Biochemist: Which surface of the target, a NUDIX hydrolase from Burkholderiaceae, does this nanobody cover?

The target sequence is MKERATILCRRANKILLVTRPRSRWALPGGTIHSGESPLDAARRELYEETRLDGIALHYAFLFGGLSKRHHVFIADVPRGCKAIASNEITSCRWFGRRRFETLAVSVPTRKIIELVTKMAAG

The starting nanobody is QVQLVESGGGSVQAGGSLRLSCAASGNTSGINIAGWFRQAPGKEREGVAALFTRLRISYYADSVKGRFTVSLDNAKNTVYLQMNSLKPEDTALYYCAADEVIYGDGYLEEKDYKYWGQGTQVTVSA

Predicted complex (target, then binder):
Amino acid sequence: MKERATILCRRANKILLVTRPRSRWALPGGTIHSGESPLDAARRELYEETRLDGIALHYAFLFGGLSKRHHVFIADVPRGCKAIASNEITSCRWFGRRRFETLAVSVPTRKIIELVTKMAAG
Amino acid sequence: QVQLVESGGGSVQAGGSLRLSCAASGNTSGINIAGWFRQAPGKEREGVAALFTRLRISYYADSVKGRFTVSLDNAKNTVYLQMNSLKPEDTALYYCAADEVIYGDGYLEEKDYKYWGQGTQVTVSA
């Protein structure tokens, strides 16, 4: 079972998503390396993909998908911090609730966001 | 590793209230979700409420929304189910459950919970 660090970045009621070529939008994140803590992986992946650095990350929960476990972290990003698509990322953008409902997102991303915001759950 | 013990069950007339407690012991630091389930005679066990322990986000079965409230006291490692406006249909053996892993659409599904208590009886008379 692959272990992943996944970061839900929030700013002014919007959530940061990233995309790779020909891929659905997803939360920033990636595989936790051998010997690496979930928190360190979250910081590394966030920086590698979005250049966000120095943002406090708060552990939220462990989310179980079909083949992967996501160590989910929440980051409240100050308005002065700019996210810049980097590494393998084609675009990174902030999406509000209305846009998210129609956006093509990965299944884990949709479920994690819905759990945290209670968007689709009762 | 984790042991759950329910208490607070009993008999009450319709319209009454009860508060169930679920005391957790053992290695509880990794628990990310707690849930309440119930099993009425002759029926399958069904999910009632769930609580994300760190974010304090709660979910409820439609049949109990507005009447039941789940909460957590971290200092006591205890999850509560406050049951108000009780109906005869709420009569059941109530179980506490917990897990380290949260599954997206399975937080009211018993297959998604690893640790279970032995249950406490709630009886609501007309």

Structural biologist: It covers a strand, from target Tyr59 to Gly64, and a neighbouring helix around target Leu115. Numbering runs sequentially along each chain, without an antibody scheme. All structures and outcomes here come from computation, not from experiment.

Biochemist: Each candidate is compared with the template, the best design so far. How would you characterise the mutation of binder asparagine 32 to aspartate?

Structural biologist: Predicted binding is greatly impaired. Asn32, in CDR1, hydrogen-bonds to target Tyr59 and rests against target Phe61. With aspartate, no reliable binding arrangement emerges. A negative charge may be poorly tolerated beside those rings.

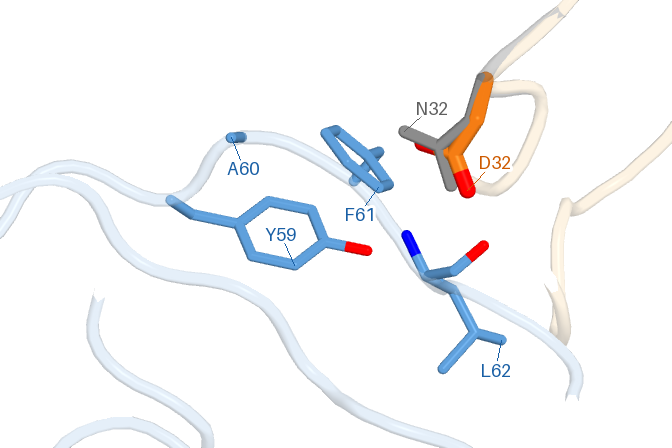
Asparagine 32 (gray) to aspartate (orange), overlaid on the template's pose, with target Tyr59, Ala60, Phe61 and Leu62 in blue. Throughout, dashed lines are the polar contacts of just the one model drawn; some don't hold up in repeat predictions, and the text doesn't count them.

Biochemist: Is binder phenylalanine 52 to glycine likely to strengthen binding?

Structural biologist: No, it probably weakens it. This CDR2 ring lies against target Leu115, whereas glycine makes no lasting contact. Binder Ile57 picks up Leu115, but binder Asn32 loses its hydrogen bond and binder Tyr59 leaves target Lys118. Removing the side chain may leave a hydrophobic gap.

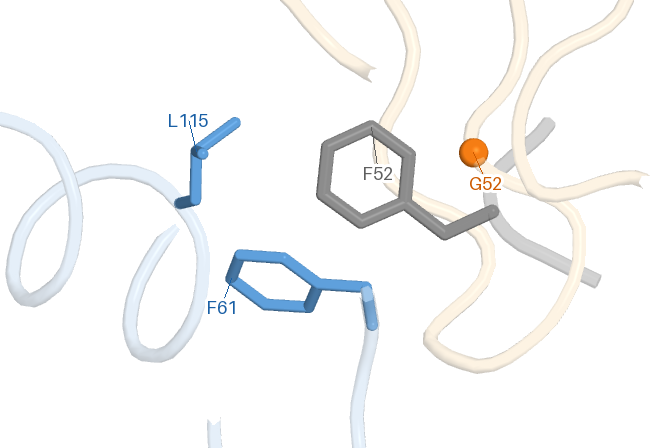
Phenylalanine 52 to glycine, with target Phe61 and Leu115.

Biochemist: What's the verdict on binder isoleucine 102 to leucine?

Structural biologist: Unfavourable, with much weaker binding predicted. Ile102, in CDR3, touches target Phe61 and forms backbone hydrogen bonds with target Leu62 and Gly64, as paired strands do. The leucine candidate cannot be placed with confidence. Isoleucine branches at its beta carbon, which may favour the extended backbone this pairing needs.

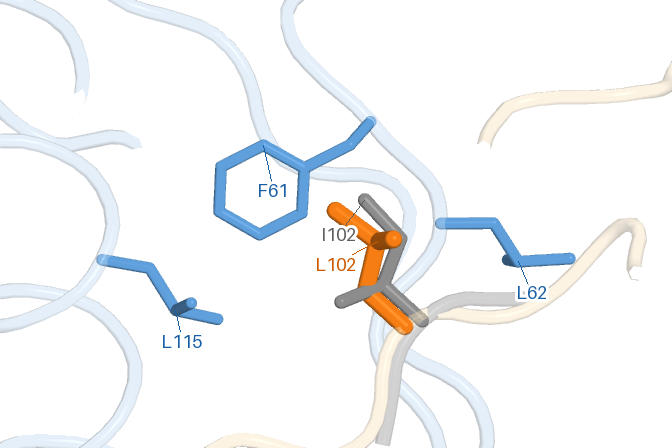
Isoleucine 102 to leucine, with target Phe61, Leu62 and Leu115.

Biochemist: Characterise the outcome of binder tyrosine 103 to lysine.

Structural biologist: Modelled binding is impaired. The CDR3 tyrosine covers target Gly64, while lysine only grazes target Phe63 and Gly64, although binder Val101 gains contact with that glycine. Glycine leaves the backbone exposed, and a flat ring plausibly covers it better than a flexible, charged chain.

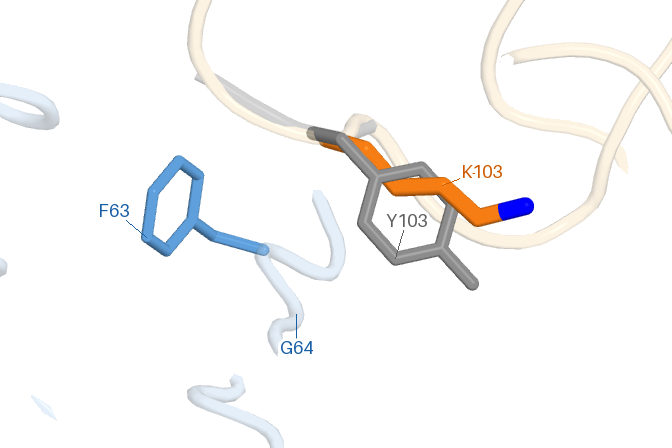
Tyrosine 103 to lysine, with target Phe63 and Gly64.

Biochemist: Are binder arginine 54 to phenylalanine and tyrosine 59 to lysine, together, likely to strengthen binding?

Structural biologist: No, they probably weaken it. In CDR2, Arg54 lies along target Tyr59 and Ala60, and phenylalanine keeps only Ala60. The binder's own Tyr59 hydrogen-bonds to the backbone of target Leu115 and touches target Lys118; lysine keeps neither. Binder Asn32 also loses its hydrogen bond, and binder Tyr107 its contact with Leu115. Either mutation could be responsible.

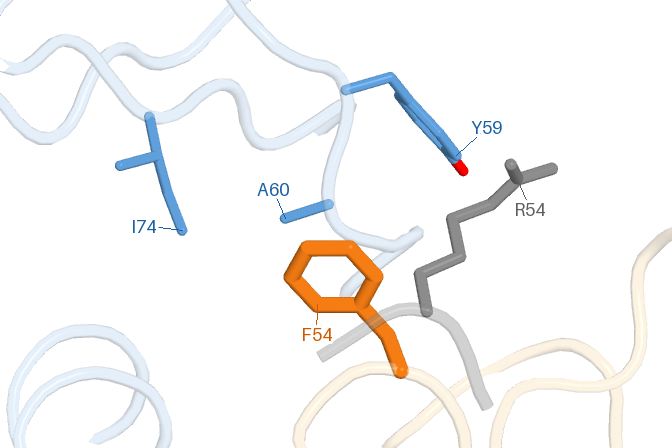
Arginine 54 to phenylalanine, with target Tyr59, Ala60 and Ile74.

Biochemist: What's the verdict on binder asparagine 32 to phenylalanine with tyrosine 103 to asparagine?

Structural biologist: Unfavourable, with far weaker binding expected. The template meets target Tyr59 and Phe61 through Asn32, and target Gly64 through Tyr103. This candidate yields no dependable complex, so contacts cannot tell us which mutation matters more.

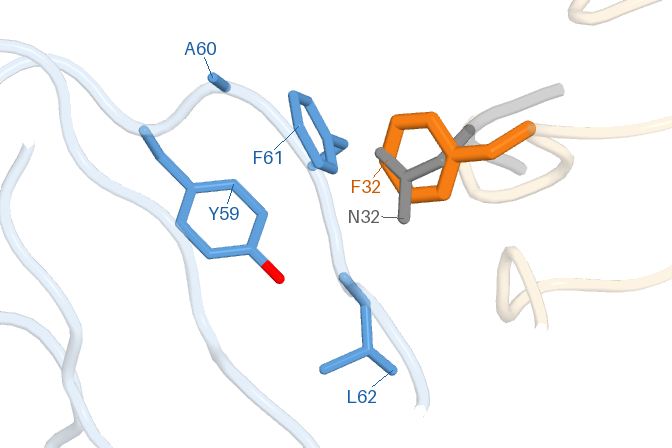
Asparagine 32 to phenylalanine, with target Tyr59 through Leu62.

Biochemist: How does binder asparagine 32 to leucine with glycine 104 to valine fare?

Structural biologist: Predicted binding is severely impaired. Leucine removes the hydrogen-bonding amide of Asn32, and valine adds bulk in CDR3, where Gly104 only brushes target Phe63, Lys111 and Leu115. The resulting placement is too uncertain to reveal the cause.

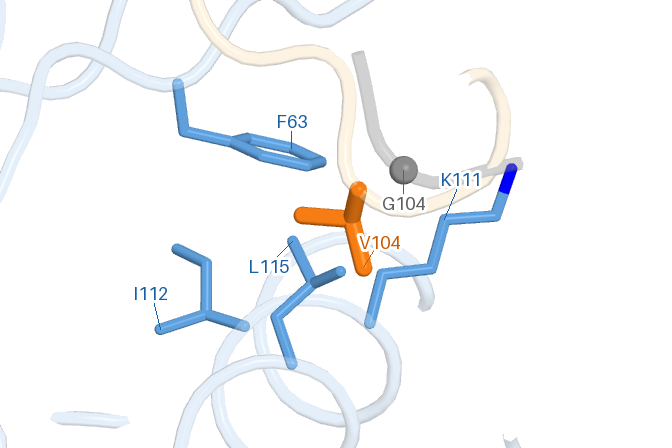
Glycine 104 to valine, overlaid on the template's pose, with target Phe63, Lys111, Ile112 and Leu115.

Biochemist: Is binder glycine 104 to tyrosine likely to strengthen binding?

Structural biologist: No, it probably weakens it. Where glycine hardly engages, tyrosine contacts target Phe63, Gly65 and Leu66 and forms a backbone hydrogen bond with target Gly64. Binder Arg54, however, loses target Ala60. The contacts don't readily explain the decline; perhaps the loop needs glycine's flexibility.

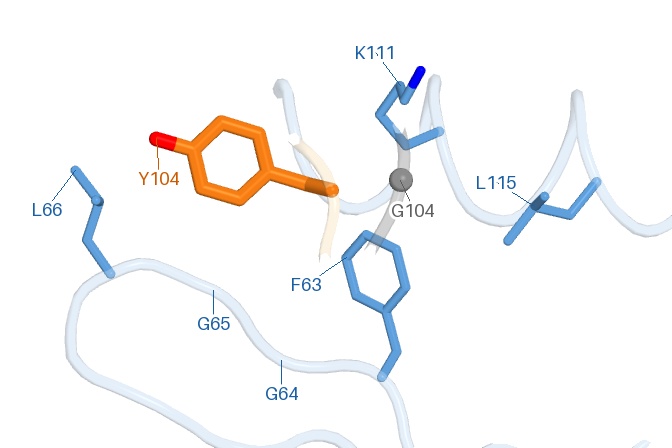
Glycine 104 to tyrosine, with target Phe63 through Leu66, Lys111 and Leu115.

Biochemist: What's the verdict on binder leucine 55 to isoleucine with isoleucine 102 to valine?

Structural biologist: Favourable: predicted binding improves, and this becomes the template. Residue 55, in CDR2, still meets target Ala60 and Phe61. Val102, also beta-branched, keeps Phe61 and the backbone pairing. Binder Tyr59 gains a hydrogen bond to the backbone of target Glu114, while binder Asn32 loses its bond to target Tyr59. The fit around Phe61 may be better, but neither mutation can be credited alone.

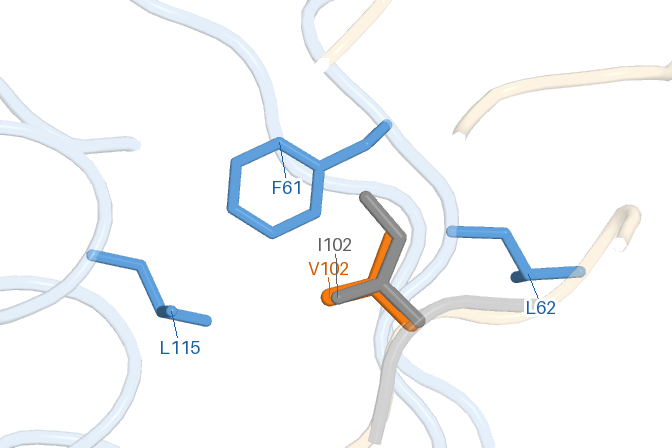
Isoleucine 102 to valine, with target Phe61, Leu62 and Leu115.

Biochemist: Characterise the outcome of binder arginine 54 to alanine.

Structural biologist: Computed binding is impaired. Alanine scarcely reaches target Tyr59 and Ala60, which arginine lies against, suggesting that side-chain length matters here. Binder Asn32 now touches and hydrogen-bonds to target Tyr59, apparently without making up the loss.

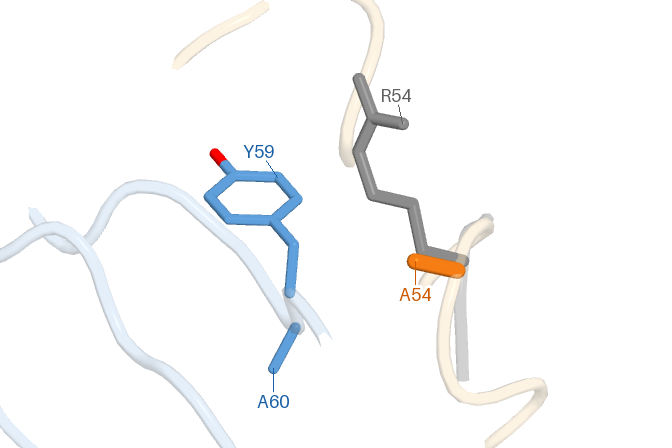
Arginine 54 to alanine, with target Tyr59 and Ala60.

Biochemist: Is binder asparagine 32 to glycine with arginine 54 to serine likely to strengthen binding?

Structural biologist: No, it probably weakens it greatly. Gly32 gives up the contact with target Phe61, and Ser54 keeps target Ala60 but loses target Tyr59. Shortening both side chains seems to leave this end of the strand poorly covered.

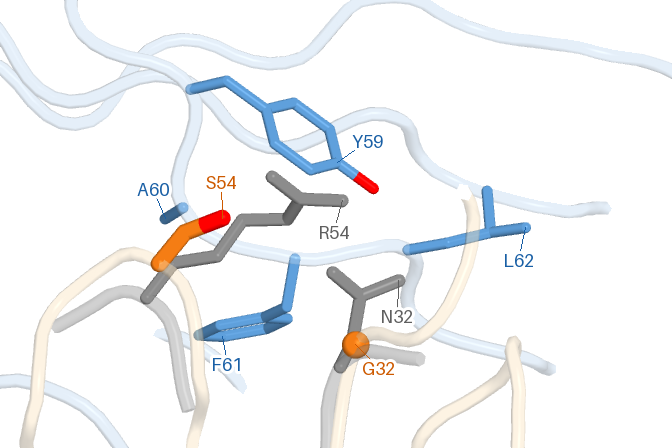
Arginine 54 to serine and asparagine 32 to glycine, with target Tyr59 through Leu62.

Biochemist: What's the verdict on binder asparagine 32 to valine with phenylalanine 52 to tryptophan?

Structural biologist: Unfavourable, with much weaker binding predicted. Both template residues touch target Phe61, and Phe52 also meets target Leu115. Crowding around Phe61 is conceivable, but this candidate has no trustworthy pose to show it.

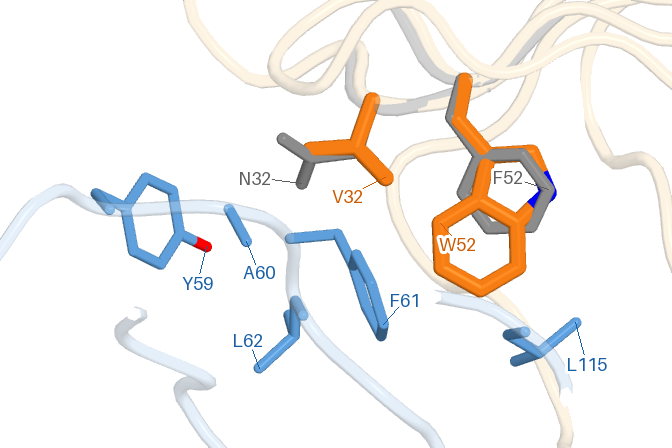
Phenylalanine 52 to tryptophan and asparagine 32 to valine, overlaid on the template's pose, with target Tyr59, Phe61 and Leu115.

Biochemist: How would you characterise binder isoleucine 55 to tyrosine?

Structural biologist: Modelled binding is greatly impaired. Ile55 nestles against target Ala60 and Phe61, and with tyrosine the nanobody finds no convincing position. The site may suit a compact aliphatic group better than a long ring with a polar tip.

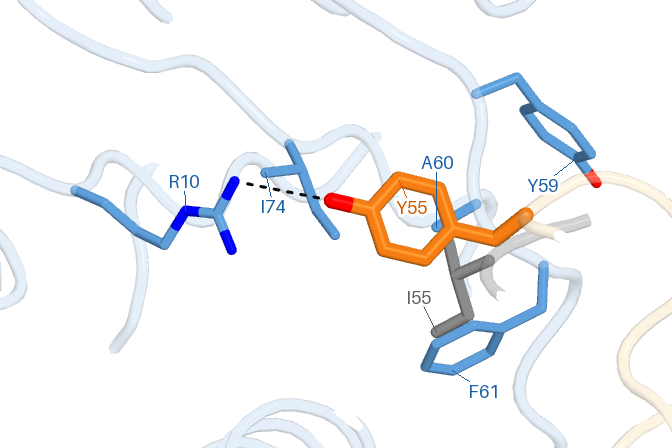
Isoleucine 55 to tyrosine, with target Arg10, Tyr59, Ala60, Phe61 and Ile74.

Biochemist: Are binder isoleucine 57 to histidine and valine 101 to alanine likely to strengthen binding?

Structural biologist: No, the pair probably weakens it sharply. In CDR2, Ile57 contacts target Val116 and Lys118; histidine keeps Val116 and hydrogen-bonds to its backbone, but loses Lys118. In CDR3, alanine still touches target Leu62, as valine does. Binder Tyr59 loses its bond to target Glu114. Reduced hydrophobic surface at either mutated position may outweigh the new bond.

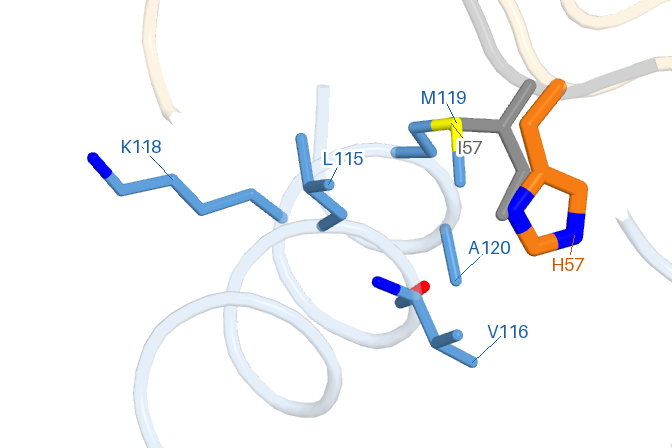
Isoleucine 57 to histidine, with target Leu115, Val116, Lys118 and Met119.

Biochemist: What's the verdict on binder serine 58 to alanine with tyrosine 107 to leucine?

Structural biologist: Favourable: binding is predicted to improve, and both mutations join the template. Residue 58, in CDR2, bonds to target Lys118 through its own backbone, so alanine preserves that link. In CDR3, leucine rests on target Leu115, as tyrosine does. These unchanged partners explain neither the gain nor which mutation supplies it.

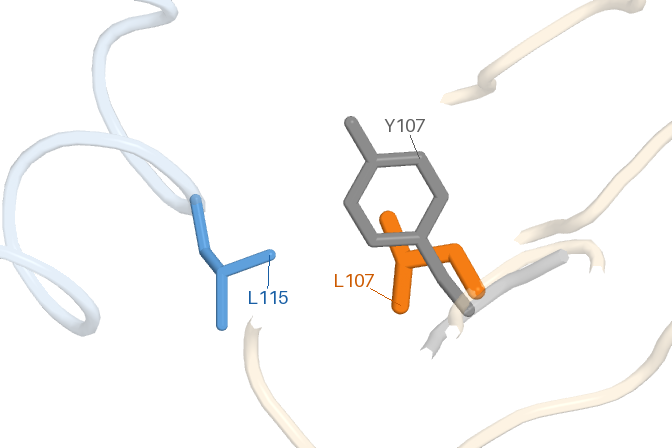
Tyrosine 107 to leucine, with target Leu115.

Biochemist: Characterise the outcome of binder arginine 54 to glycine.

Structural biologist: Predicted binding is severely impaired. Glycine loses target Tyr59 and Ala60, and its neighbours change partners too. Binder Phe52, Ile55 and Ile57 lose target Leu115, Phe61 and Val116 respectively, while Phe52 and Ile57 pick up target Met119. This suggests that a more flexible CDR2 slips out of place.

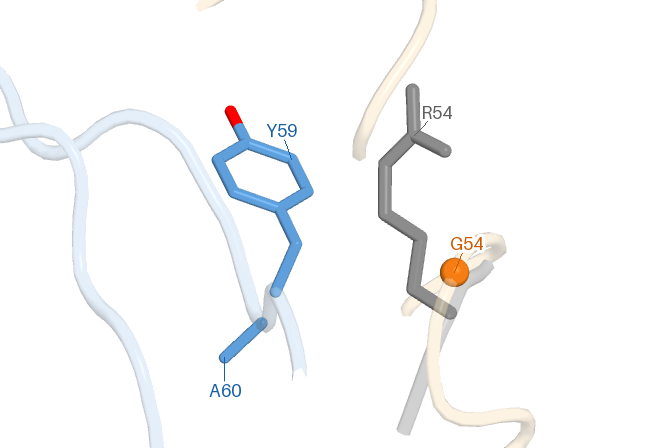
Arginine 54 to glycine, with target Tyr59 and Ala60.

Biochemist: Is binder phenylalanine 52 to leucine likely to strengthen binding?

Structural biologist: Yes, that is the prediction, and this becomes the template. Phenylalanine touches target Phe61 and Leu115, while leucine keeps only Phe61, and binder Tyr59 loses its bond to target Glu114. Those losses don't explain an improvement. Leucine may fit more comfortably while retaining hydrophobic bulk that glycine lacks.

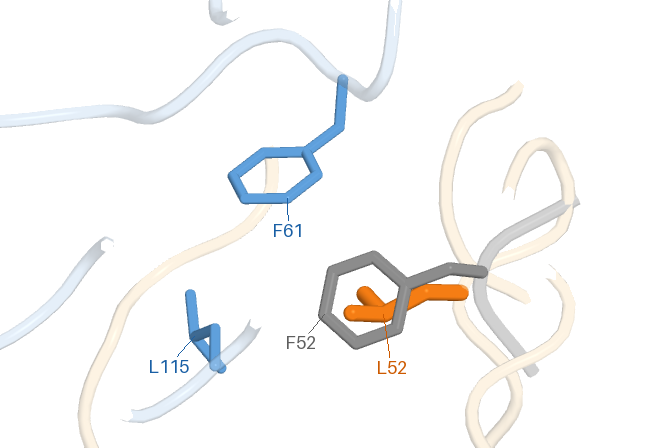
Phenylalanine 52 to leucine, with target Phe61 and Leu115.

Biochemist: What's the verdict on binder valine 102 to leucine?

Structural biologist: Unfavourable, with far weaker binding expected. Leucine keeps target Phe61 and the backbone bonds to target Leu62 and Gly64, so the contacts offer no explanation. Still, it fares badly against both isoleucine and valine, which supports a preference for beta-branching.

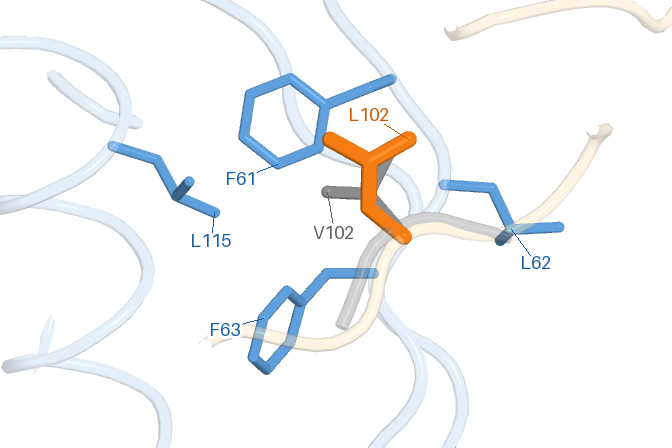
Valine 102 to leucine, with target Phe61, Leu62, Phe63 and Leu115.

Biochemist: Which design is best overall?

Structural biologist: The best is this sequence: QVQLVESGGGSVQAGGSLRLSCAASGNTSGINIAGWFRQAPGKEREGVAALLTRIRIAYYADSVKGRFTVSLDNAKNTVYLQMNSLKPEDTALYYCAADEVVYGDGLLEEKDYKYWGQGTQVTVSA

It carries phenylalanine 52 to leucine, leucine 55 to isoleucine, serine 58 to alanine, isoleucine 102 to valine and tyrosine 107 to leucine. It is predicted to bind far better than the starting nanobody. Its interface is modelled with confidence and includes a salt bridge from binder Asp105 to target Lys111.

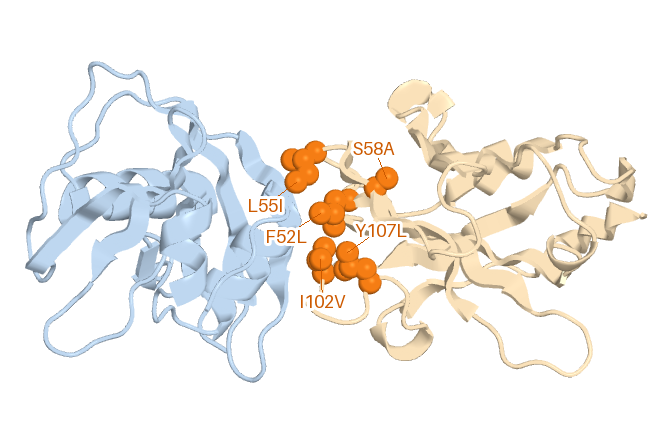
The whole final complex, with the target pale blue, the binder pale orange and side chains that differ from the start as orange spheres.

Biochemist: What does this target want from a binder?

Structural biologist: Along the strand, the predictions favour a CDR3 backbone paired with target Leu62 and Gly64, with a beta-branched residue at binder position 102, flanked by Val101 and the ring of Tyr103. Around target Phe61, they favour binder Asn32 and the medium-sized aliphatic Leu52 and Ile55, with the long Arg54 reaching target Tyr59 and Ala60. On the helix, they favour hydrophobic binder Ile57 and Leu107 against target Val116 and Leu115, and binder Tyr59 bonded to the backbone of Leu115. The evidence for binder positions 57, 59, 101 and 107 comes only from paired mutations.

In the binder, the predictions argue against leucine at 102, aspartate at 32, lysine at 103, glycine at 52, very short side chains at 54, and tyrosine at 55 or 104. Overall, they favour modest adjustments of hydrophobic shape that preserve the backbone pairing, and extra contacts alone do not ensure a better candidate.